The target was a bacterial toxin-antitoxin system toxin component of the PIN family.

Target sequence: MRYAFDTNILVSALLIADSLPAQALAKAETTGIVLYSLPVLAEITEVLSRPKLARYLDEDTTPQFLARISRSWQEVSIIHTIQACRDPKDDKFLELALNGEANVLVTGDKDLLELDPYQGLPILTAADFLQQAQMPRE

Starting nanobody, numbered sequentially along the chain: QLQLVESGGGLVQAGGSMRLSCAASGSVSGYIMGWHRQAPGKQRELVAAILGGKTSYDDSVKGRFTISRDNTKNTVYLQMNSLKVEDTAVYYCARAEYVLSDKIYWGQGTQVTVSS

Here is the predicted structure of the unmutated complex.
């Protein structure tokens, strides 16, 4: 199973232990491979450096997360661009998922959720992903 | 549907103490919980937040206010000590599900009035 996540889910998973985002990411890492792209990684890094969030982070938390991504997740090259979202900044998550052949995109963003399914890609909340983990059988 | 109900507000003398409670109809664990306040004619401002076991406070209340939660009772508290007239406001409990989301669930608010 191949999983794509938006930045808000990933950052929330890191900052809020036992949250639905944290459970969704843990499930994805134990049942398959999490995908990332350089644009998504850049956004994660930028968001985690914001003062409002950095004060909740130990100094080694961001480097350890980036190392975990580098070692355990799969980098996807973006070959085909997409222009589908009301906010063009969110197109990168569809690009990640489609270029990476993701089985699901997990997000809390209503504008992305309204596109479900996008070209056969299921777009789910963390709650729905946790309930439907058995659905994508090989 | 999530509901947040604040209680514990009222009139208090400057220098006094008061504890606000926020009863949630759902879990407070695994979420960002916070207290905001809005004084007359001012914008609502964050006073205190609890996230992933860590707390943060606005500089104007540091050392005087303490946020806490009881996950078994789905309740969040704001202990307010050494109250000042400037602390007079409506205090709101808030829950957010994601750190980057602008969707925040608000309570109805409870009035705190600090008299000199």
């Amino acid at each position: 199973m191949r999983y794509a996540f938006d930045t808000n889910i990933l950052v929330s998973a890191l900052l809020i232990a036992d949250s639905l985002p944290a459970q969704a990411l843990a499930k994805a890492e134990t049942t398959g491979i999490v995908l990332y792209s350089l644009p998504v990684l850049a956004e994660i890094t930028e968001v985690l450096s914001r003062p409002k969030l950095a004060r909740y982070l130990d100094e080694d938390t961001t480097p350890q997360f980036l190392a975990r991504i580098s070692r355990s997740w799969q980098e996807v090259s973006i070959i085909h661009t997409i222009q589908a979202c009301r906010d063009p900044k969110d197109d990168k998550f569809l690009e990640l998922a489609l270029n990476g052949e993701a089985n699901v995109l997990v997000t809390g963003d209503k504008d992305l959720l309204e596109l479900d399914p996008y070209q056969g890609l299921p777009i789910l909340t963390a709650a729905d992903f946790l309930q439907q983990a058995q659905m994508p059988r090989e | 549907q999530l509901q947040l109900v604040e209680s514990g507000g009222g009139l208090v003398q400057a220098g006094g103490s008061m504890r606000l409670s926020c009863a949630a109809s759902g879990s407070v664990s695994g979420y960002i919980m916070g207290w905001h306040r809005q004084a007359p004619g001012k914008q609502r401002e964050l006073v205190a937040a609890i996230l992933g076991g860590k707390t943060s406070y606005d500089d104007s209340v540091k050392g005087r206010f303490t946020i806490s939660r009881d996950n078994t009772k789905n309740t969040v508290y704001l202990q307010m000590n050494s109250l000042k007239v400037e602390d007079t406001a409506v205090y709101y409990c808030a829950r957010a599900e994601y750190v980057l989301s602008d969707k925040i669930y608000w309570g109805q608010g409870t009035q705190v009035t600090v008299s000199s």

All structures and changes in binding were predicted computationally, and none was confirmed by measurement.

The first trial was Ala49Leu+Leu100His. All told, this variant was predicted to bind more weakly than the starting design. Leu100 in CDR3 had rested against target Asn8 and Val47, its backbone hydrogen-bonded to Asn8, while Ala49 in CDR2 only grazed target Tyr56. The variant could not be placed reliably, leaving each swap's part unclear.

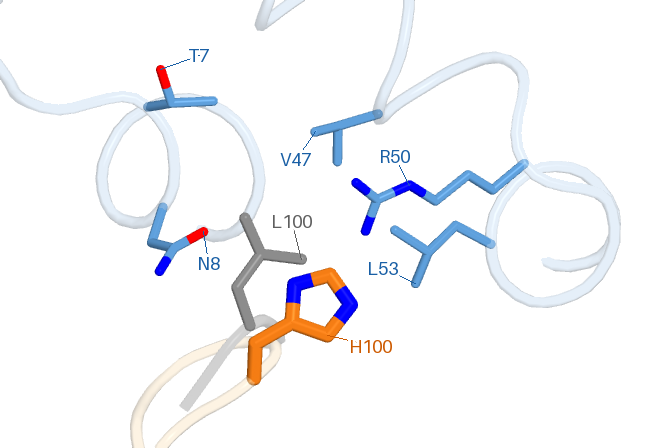
Leu100His near target Asn8 and Val47, with the old side chain in gray, the new one in orange and target residues in blue. Dashes in these pictures mark polar contacts in a single prediction; the description keeps to bonds found in a majority of the models.

For the Tyr31Leu+Gly52Ala variant, predicted binding deteriorated sharply. Tyr31 in CDR1 had only brushed target Ile16, and Gly52 in CDR2 target Leu15. No dependable binding position emerged, which such marginal contacts did not explain.

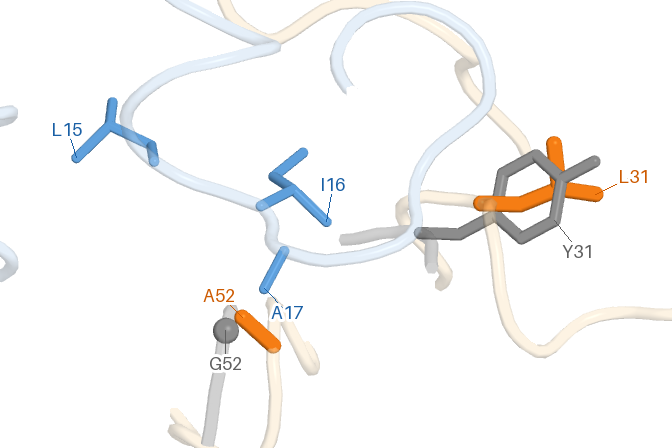
Tyr31Leu+Gly52Ala beside target Leu15, Ile16 and Ala17.

With Leu51Ile+Ser56Asp, both in CDR2, computed binding came out stronger than for the starting design. Ile51 kept leucine's contacts with target Leu15 and Tyr56 but not Ile16. Asp56 preserved the hydrogen bond and packing with target Tyr56, and its carboxylate added a possibly helpful salt bridge to target Arg55. Binder Ser29 also gained a hydrogen bond to target Asp18. Both swaps were carried forward.

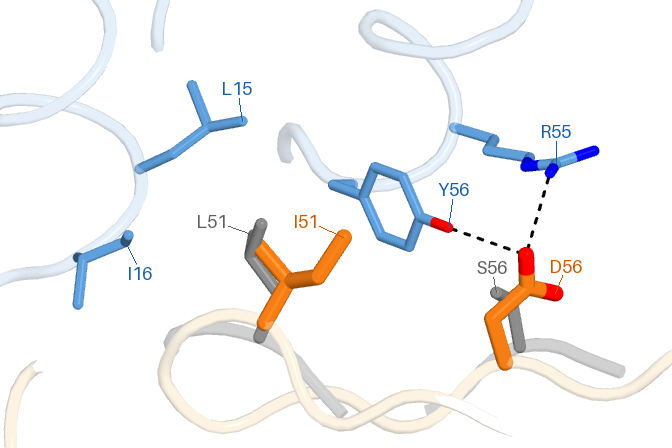
Leu51Ile+Ser56Asp with target Leu15, Ile16, Arg55 and Tyr56.

All told, the Ser29Arg+Asp56Ser variant was predicted to bind more strongly than the best design so far, and replaced it. In CDR1, Arg29 turned the hydrogen bond with target Asp18 into a salt bridge. The restored Ser56 gave up the bridge to target Arg55, suggesting that it was dispensable, but still engaged target Tyr56. Binder Ile51 now reached target Ile16.

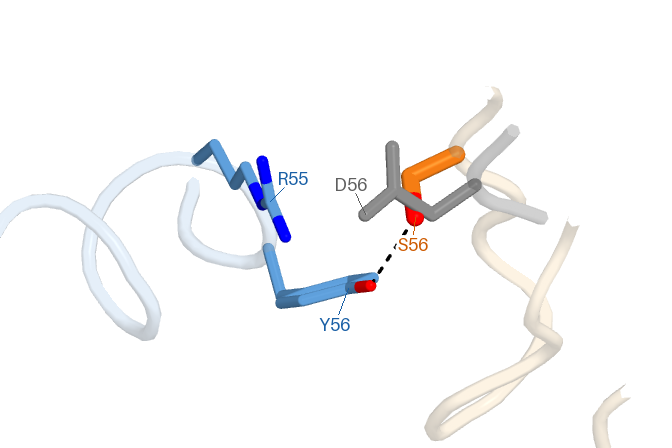
Asp56Ser next to target Arg55 and Tyr56.

For the Arg29Tyr+Val99Asn variant, modelled binding fell steeply, and no credible complex was found. Tyrosine removed the charge paired with target Asp18. Val99 in CDR3 had nestled against target Val11, Ser12 and Leu15, with a backbone hydrogen bond to Ser12. A polar amide may have suited that largely nonpolar patch poorly, although either swap could have been responsible.

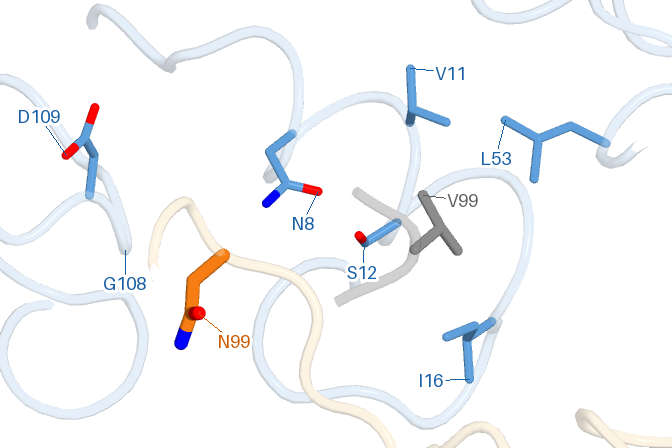
Val99Asn laid onto the earlier design's pose, near target Val11, Ser12 and Ile16.

With Ala49Ile+Leu100Ser, predicted binding came out weaker than for the best design so far. Ile49, like alanine, hardly met target Tyr56. Ser100 lost leucine's packing on target Asn8 and Val47 and the backbone hydrogen bond to Asn8. Binder Tyr98 and Val99 also lost packing on target Asn8 and Ser12, respectively, so leucine may have helped seat the whole CDR3 tip.

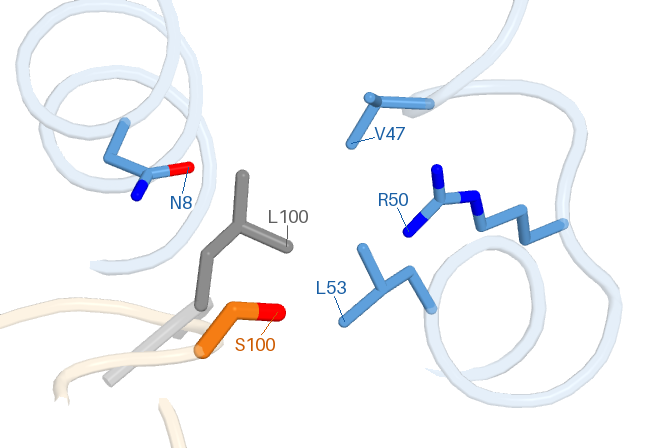
Leu100Ser among target Asn8, Val47, Arg50 and Leu53.

Overall, the Arg29Ser+Leu100Phe variant was expected to bind more weakly. Ser29 reduced the salt bridge with target Asp18 to a hydrogen bond. Phe100 lay against target Asn8 and Leu53 but lost target Val47 and the backbone hydrogen bond. Binder Val99 no longer packed against target Ser12 and Leu15, and binder Asp102 approached the like-charged target Asp109, as though the larger ring had shifted the loop.

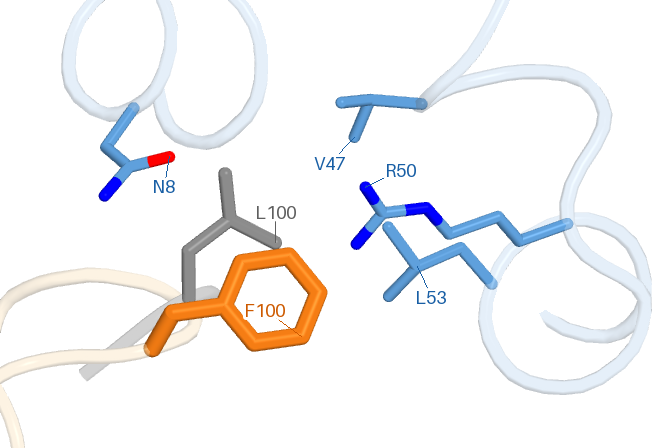
Leu100Phe with target Asn8, Val47 and Leu53.

For the Gly30Val+Thr55Leu variant, computed binding worsened greatly. Gly30 in CDR1 had skirted target Ile16, Asp18 and Ser19, and Thr55 in CDR2 had scarcely reached target Tyr56. Valine may have restricted a backbone that needed glycine's flexibility, but without a trustworthy model of the complex the cause remained open.

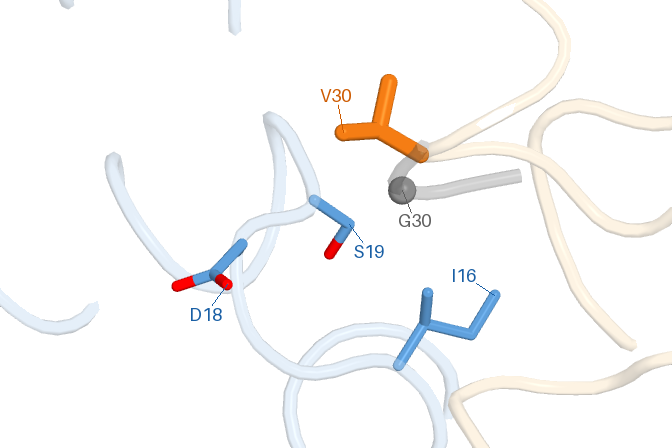
Gly30Val beside target Ile16, Asp18 and Ser19.

With Ile51Leu+Lys54Asp, predicted binding came out far weaker than for the best design so far, with no reliable placement. Lys54 in CDR2 had leaned on target Tyr56 and formed a salt bridge with target Asp58. Because Leu51 had been accommodated in the starting design, the likelier cause was the charge reversal, which would set two carboxylates together.

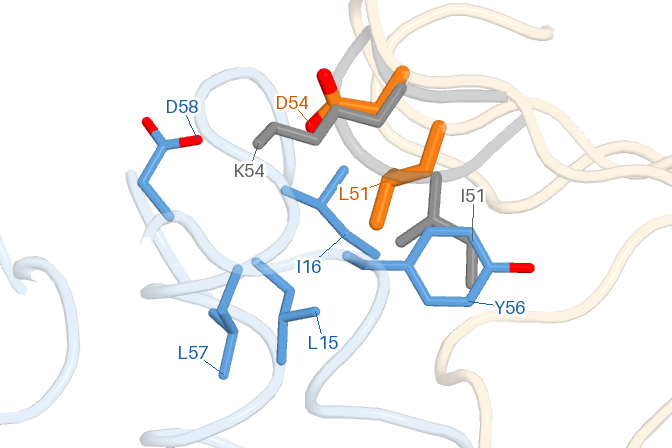
Ile51Leu+Lys54Asp laid onto the earlier design's pose, with target Leu15, Ile16, Tyr56 and Asp58.

All told, the Gly52Gln+Leu100Thr variant was predicted to bind much more weakly, and its position on the target was uncertain. Glutamine added bulk where Gly52 had bordered target Leu15 and Ile16. Threonine, shorter and more polar than leucine, may have failed to reach target Val47, as serine had.

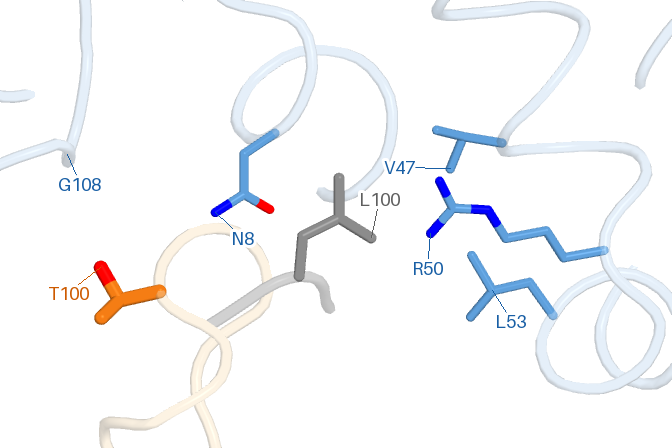
Leu100Thr superimposed on the earlier design's pose, near target Asn8, Val47 and Leu53.

For the Ser56Asp+Leu100Phe variant, modelled binding deteriorated. Asp56 again bridged to target Arg55, while Phe100 again traded target Val47 for Leu53 and lost its backbone hydrogen bond. Binder Tyr98 and Val99 lost packing on target Asn8 and Val11, respectively. Binder Asp102 gained a hydrogen bond to the backbone of target Lys110 but sat near the negative target Asp109. The recurring disturbance of CDR3 pointed to phenylalanine as the probable liability.

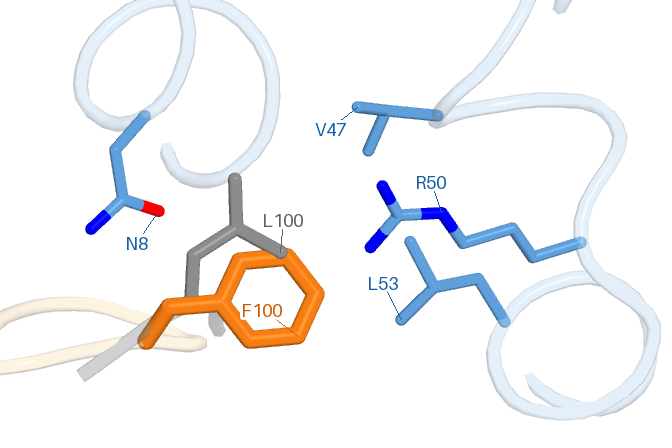
Leu100Phe amid target Asn8, Val47, Arg50 and Leu53.

With Tyr31Phe+Gly52Ala, computed binding came out about equal to the best design so far, and the swaps were not kept. Phe31 remained at the fringe of target Ile16, and Ala52 at that of target Leu15 and Ala17, while binder Val99 gained packing on target Ile16. Alanine's acceptance here suggested that the second trial had suffered from losing the aromatic ring at binder position 31, although the parent designs differed.

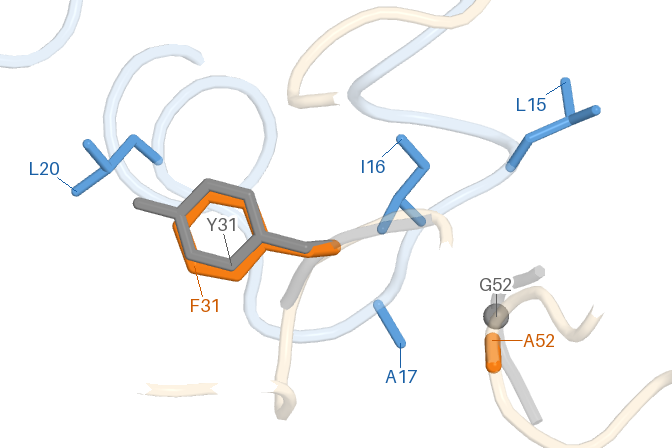
Tyr31Phe+Gly52Ala near target Leu15, Ile16, Ala17 and Leu20.

On balance, the Ser56Ala+Tyr98Gln variant was predicted to bind more weakly. Ala56 touched target Arg55 and Tyr56 but lacked serine's hydrogen bond. Tyr98 in CDR3 had spanned target Asn8, Ile9, Pro21 and Gly108, whereas glutamine met only target Asn8 and Ser12, hydrogen-bonding to the former. Binder Val99 gained target Ile16 and Leu53, and binder Ile51 lost target Ile16. The new contacts apparently did not make up for those given up.

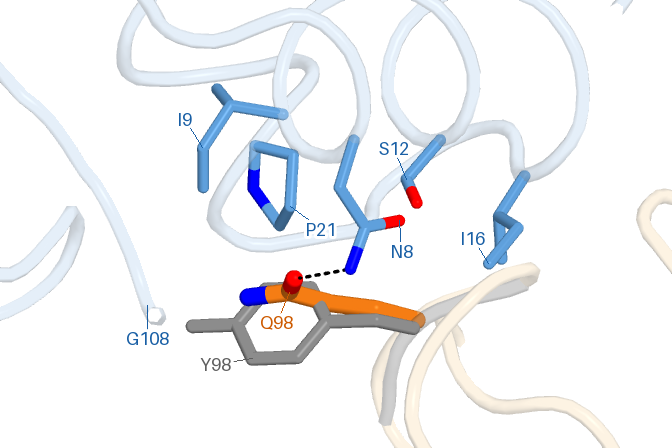
Tyr98Gln with target Asn8, Ile9, Ser12, Pro21 and Gly108.

For the Arg29Leu+Ile32Pro variant, predicted binding improved, and both CDR1 swaps were carried forward. Leu29 lay against target Asp18 in place of the salt bridge, and Pro32 kept isoleucine's contact with target Ile16. Binder Lys54 gained packing on target Leu57, and binder Val99 on target Ile16. Proline may have stiffened the loop in a useful shape, but neither swap was tested alone.

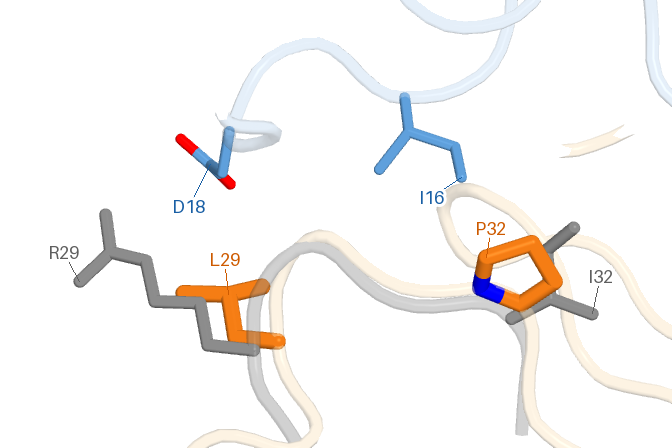
Arg29Leu+Ile32Pro beside target Ile16 and Asp18.

With Thr55Phe+Val99Gln, modelled binding came out far weaker than for the best design so far, and no convincing complex emerged. Thr55 had been peripheral, whereas Val99 had fitted among target Val11, Ser12, Leu15 and Ile16. Glutamine was plausibly too long and polar for that site, although bulk at binder position 55 could also have mattered.

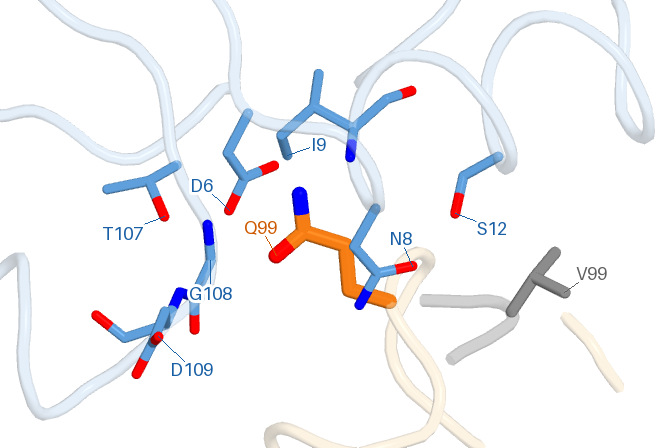
Val99Gln laid onto the earlier design's pose, near target Asn8, Ile9 and Ser12.

All told, the Ala49Ile+Val99Thr variant was predicted to bind much more weakly and could not be positioned with confidence. Threonine resembles valine in shape but would bring a hydroxyl into the same nonpolar patch. Ile49, at the edge of target Tyr56, had earlier allowed a defined complex, so polarity at binder position 99 was the likelier, though unproven, cause.

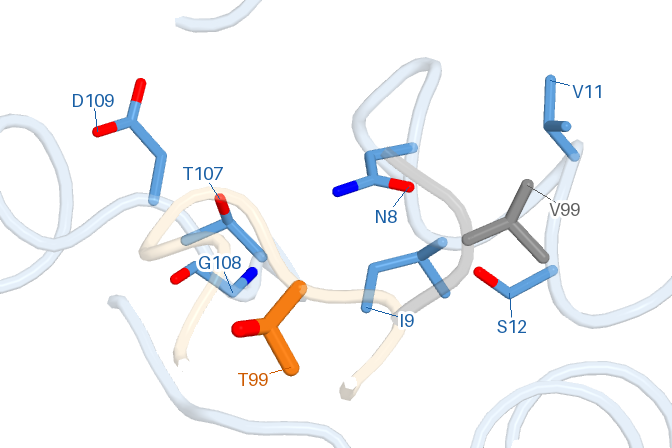
Val99Thr superimposed on the earlier design's pose, with target Asn8, Val11 and Ser12.

The best design overall carried Ser29Leu+Ile32Pro+Leu51Ile. It was predicted to bind far more strongly than the starting design, with a confidently modelled interface.

Final sequence: QLQLVESGGGLVQAGGSMRLSCAASGSVLGYPMGWHRQAPGKQRELVAAIIGGKTSYDDSVKGRFTISRDNTKNTVYLQMNSLKVEDTAVYYCARAEYVLSDKIYWGQGTQVTVSS

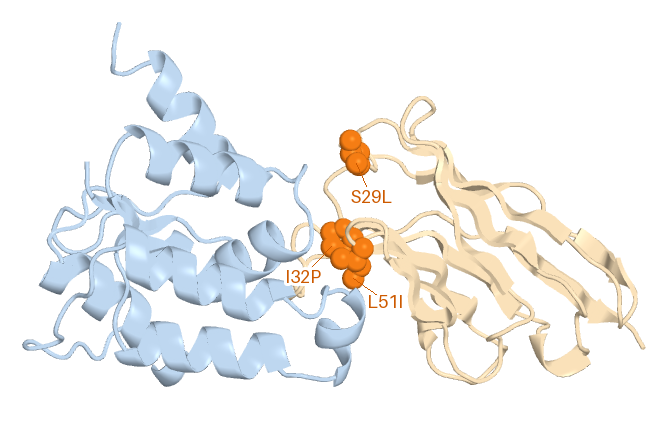
The whole final complex, with the target in pale blue, the binder in pale orange and side chains that differ from the start as orange spheres.

The predictions favored a largely hydrophobic CDR3 tip: aromatic Tyr98 across target Asn8, Ile9, Pro21 and Gly108, compact Val99 among target Val11, Ser12, Leu15 and Ile16, and aliphatic Leu100 against target Asn8 and Val47 or, in the final design, Leu53. Backbone hydrogen bonds to target Ser12 and Asn8 accompanied this packing. In CDR2 they favored nonpolar Ile51 on target Leu15, Ile16 and Tyr56, positive Lys54 opposite target Asp58, and a small residue at binder position 56 able to hydrogen-bond to target Tyr56. In CDR1, Leu29 and Pro32 together covered target Asp18 and Ile16 without needing a salt bridge.

Because swaps came in pairs, the features to avoid could only be inferred. The predictions disfavored binders with a polar residue at position 99, a polar or aromatic one at 100, a negative charge at 54, no ring at 31 or 98, or added bulk at 30, 49 or 55.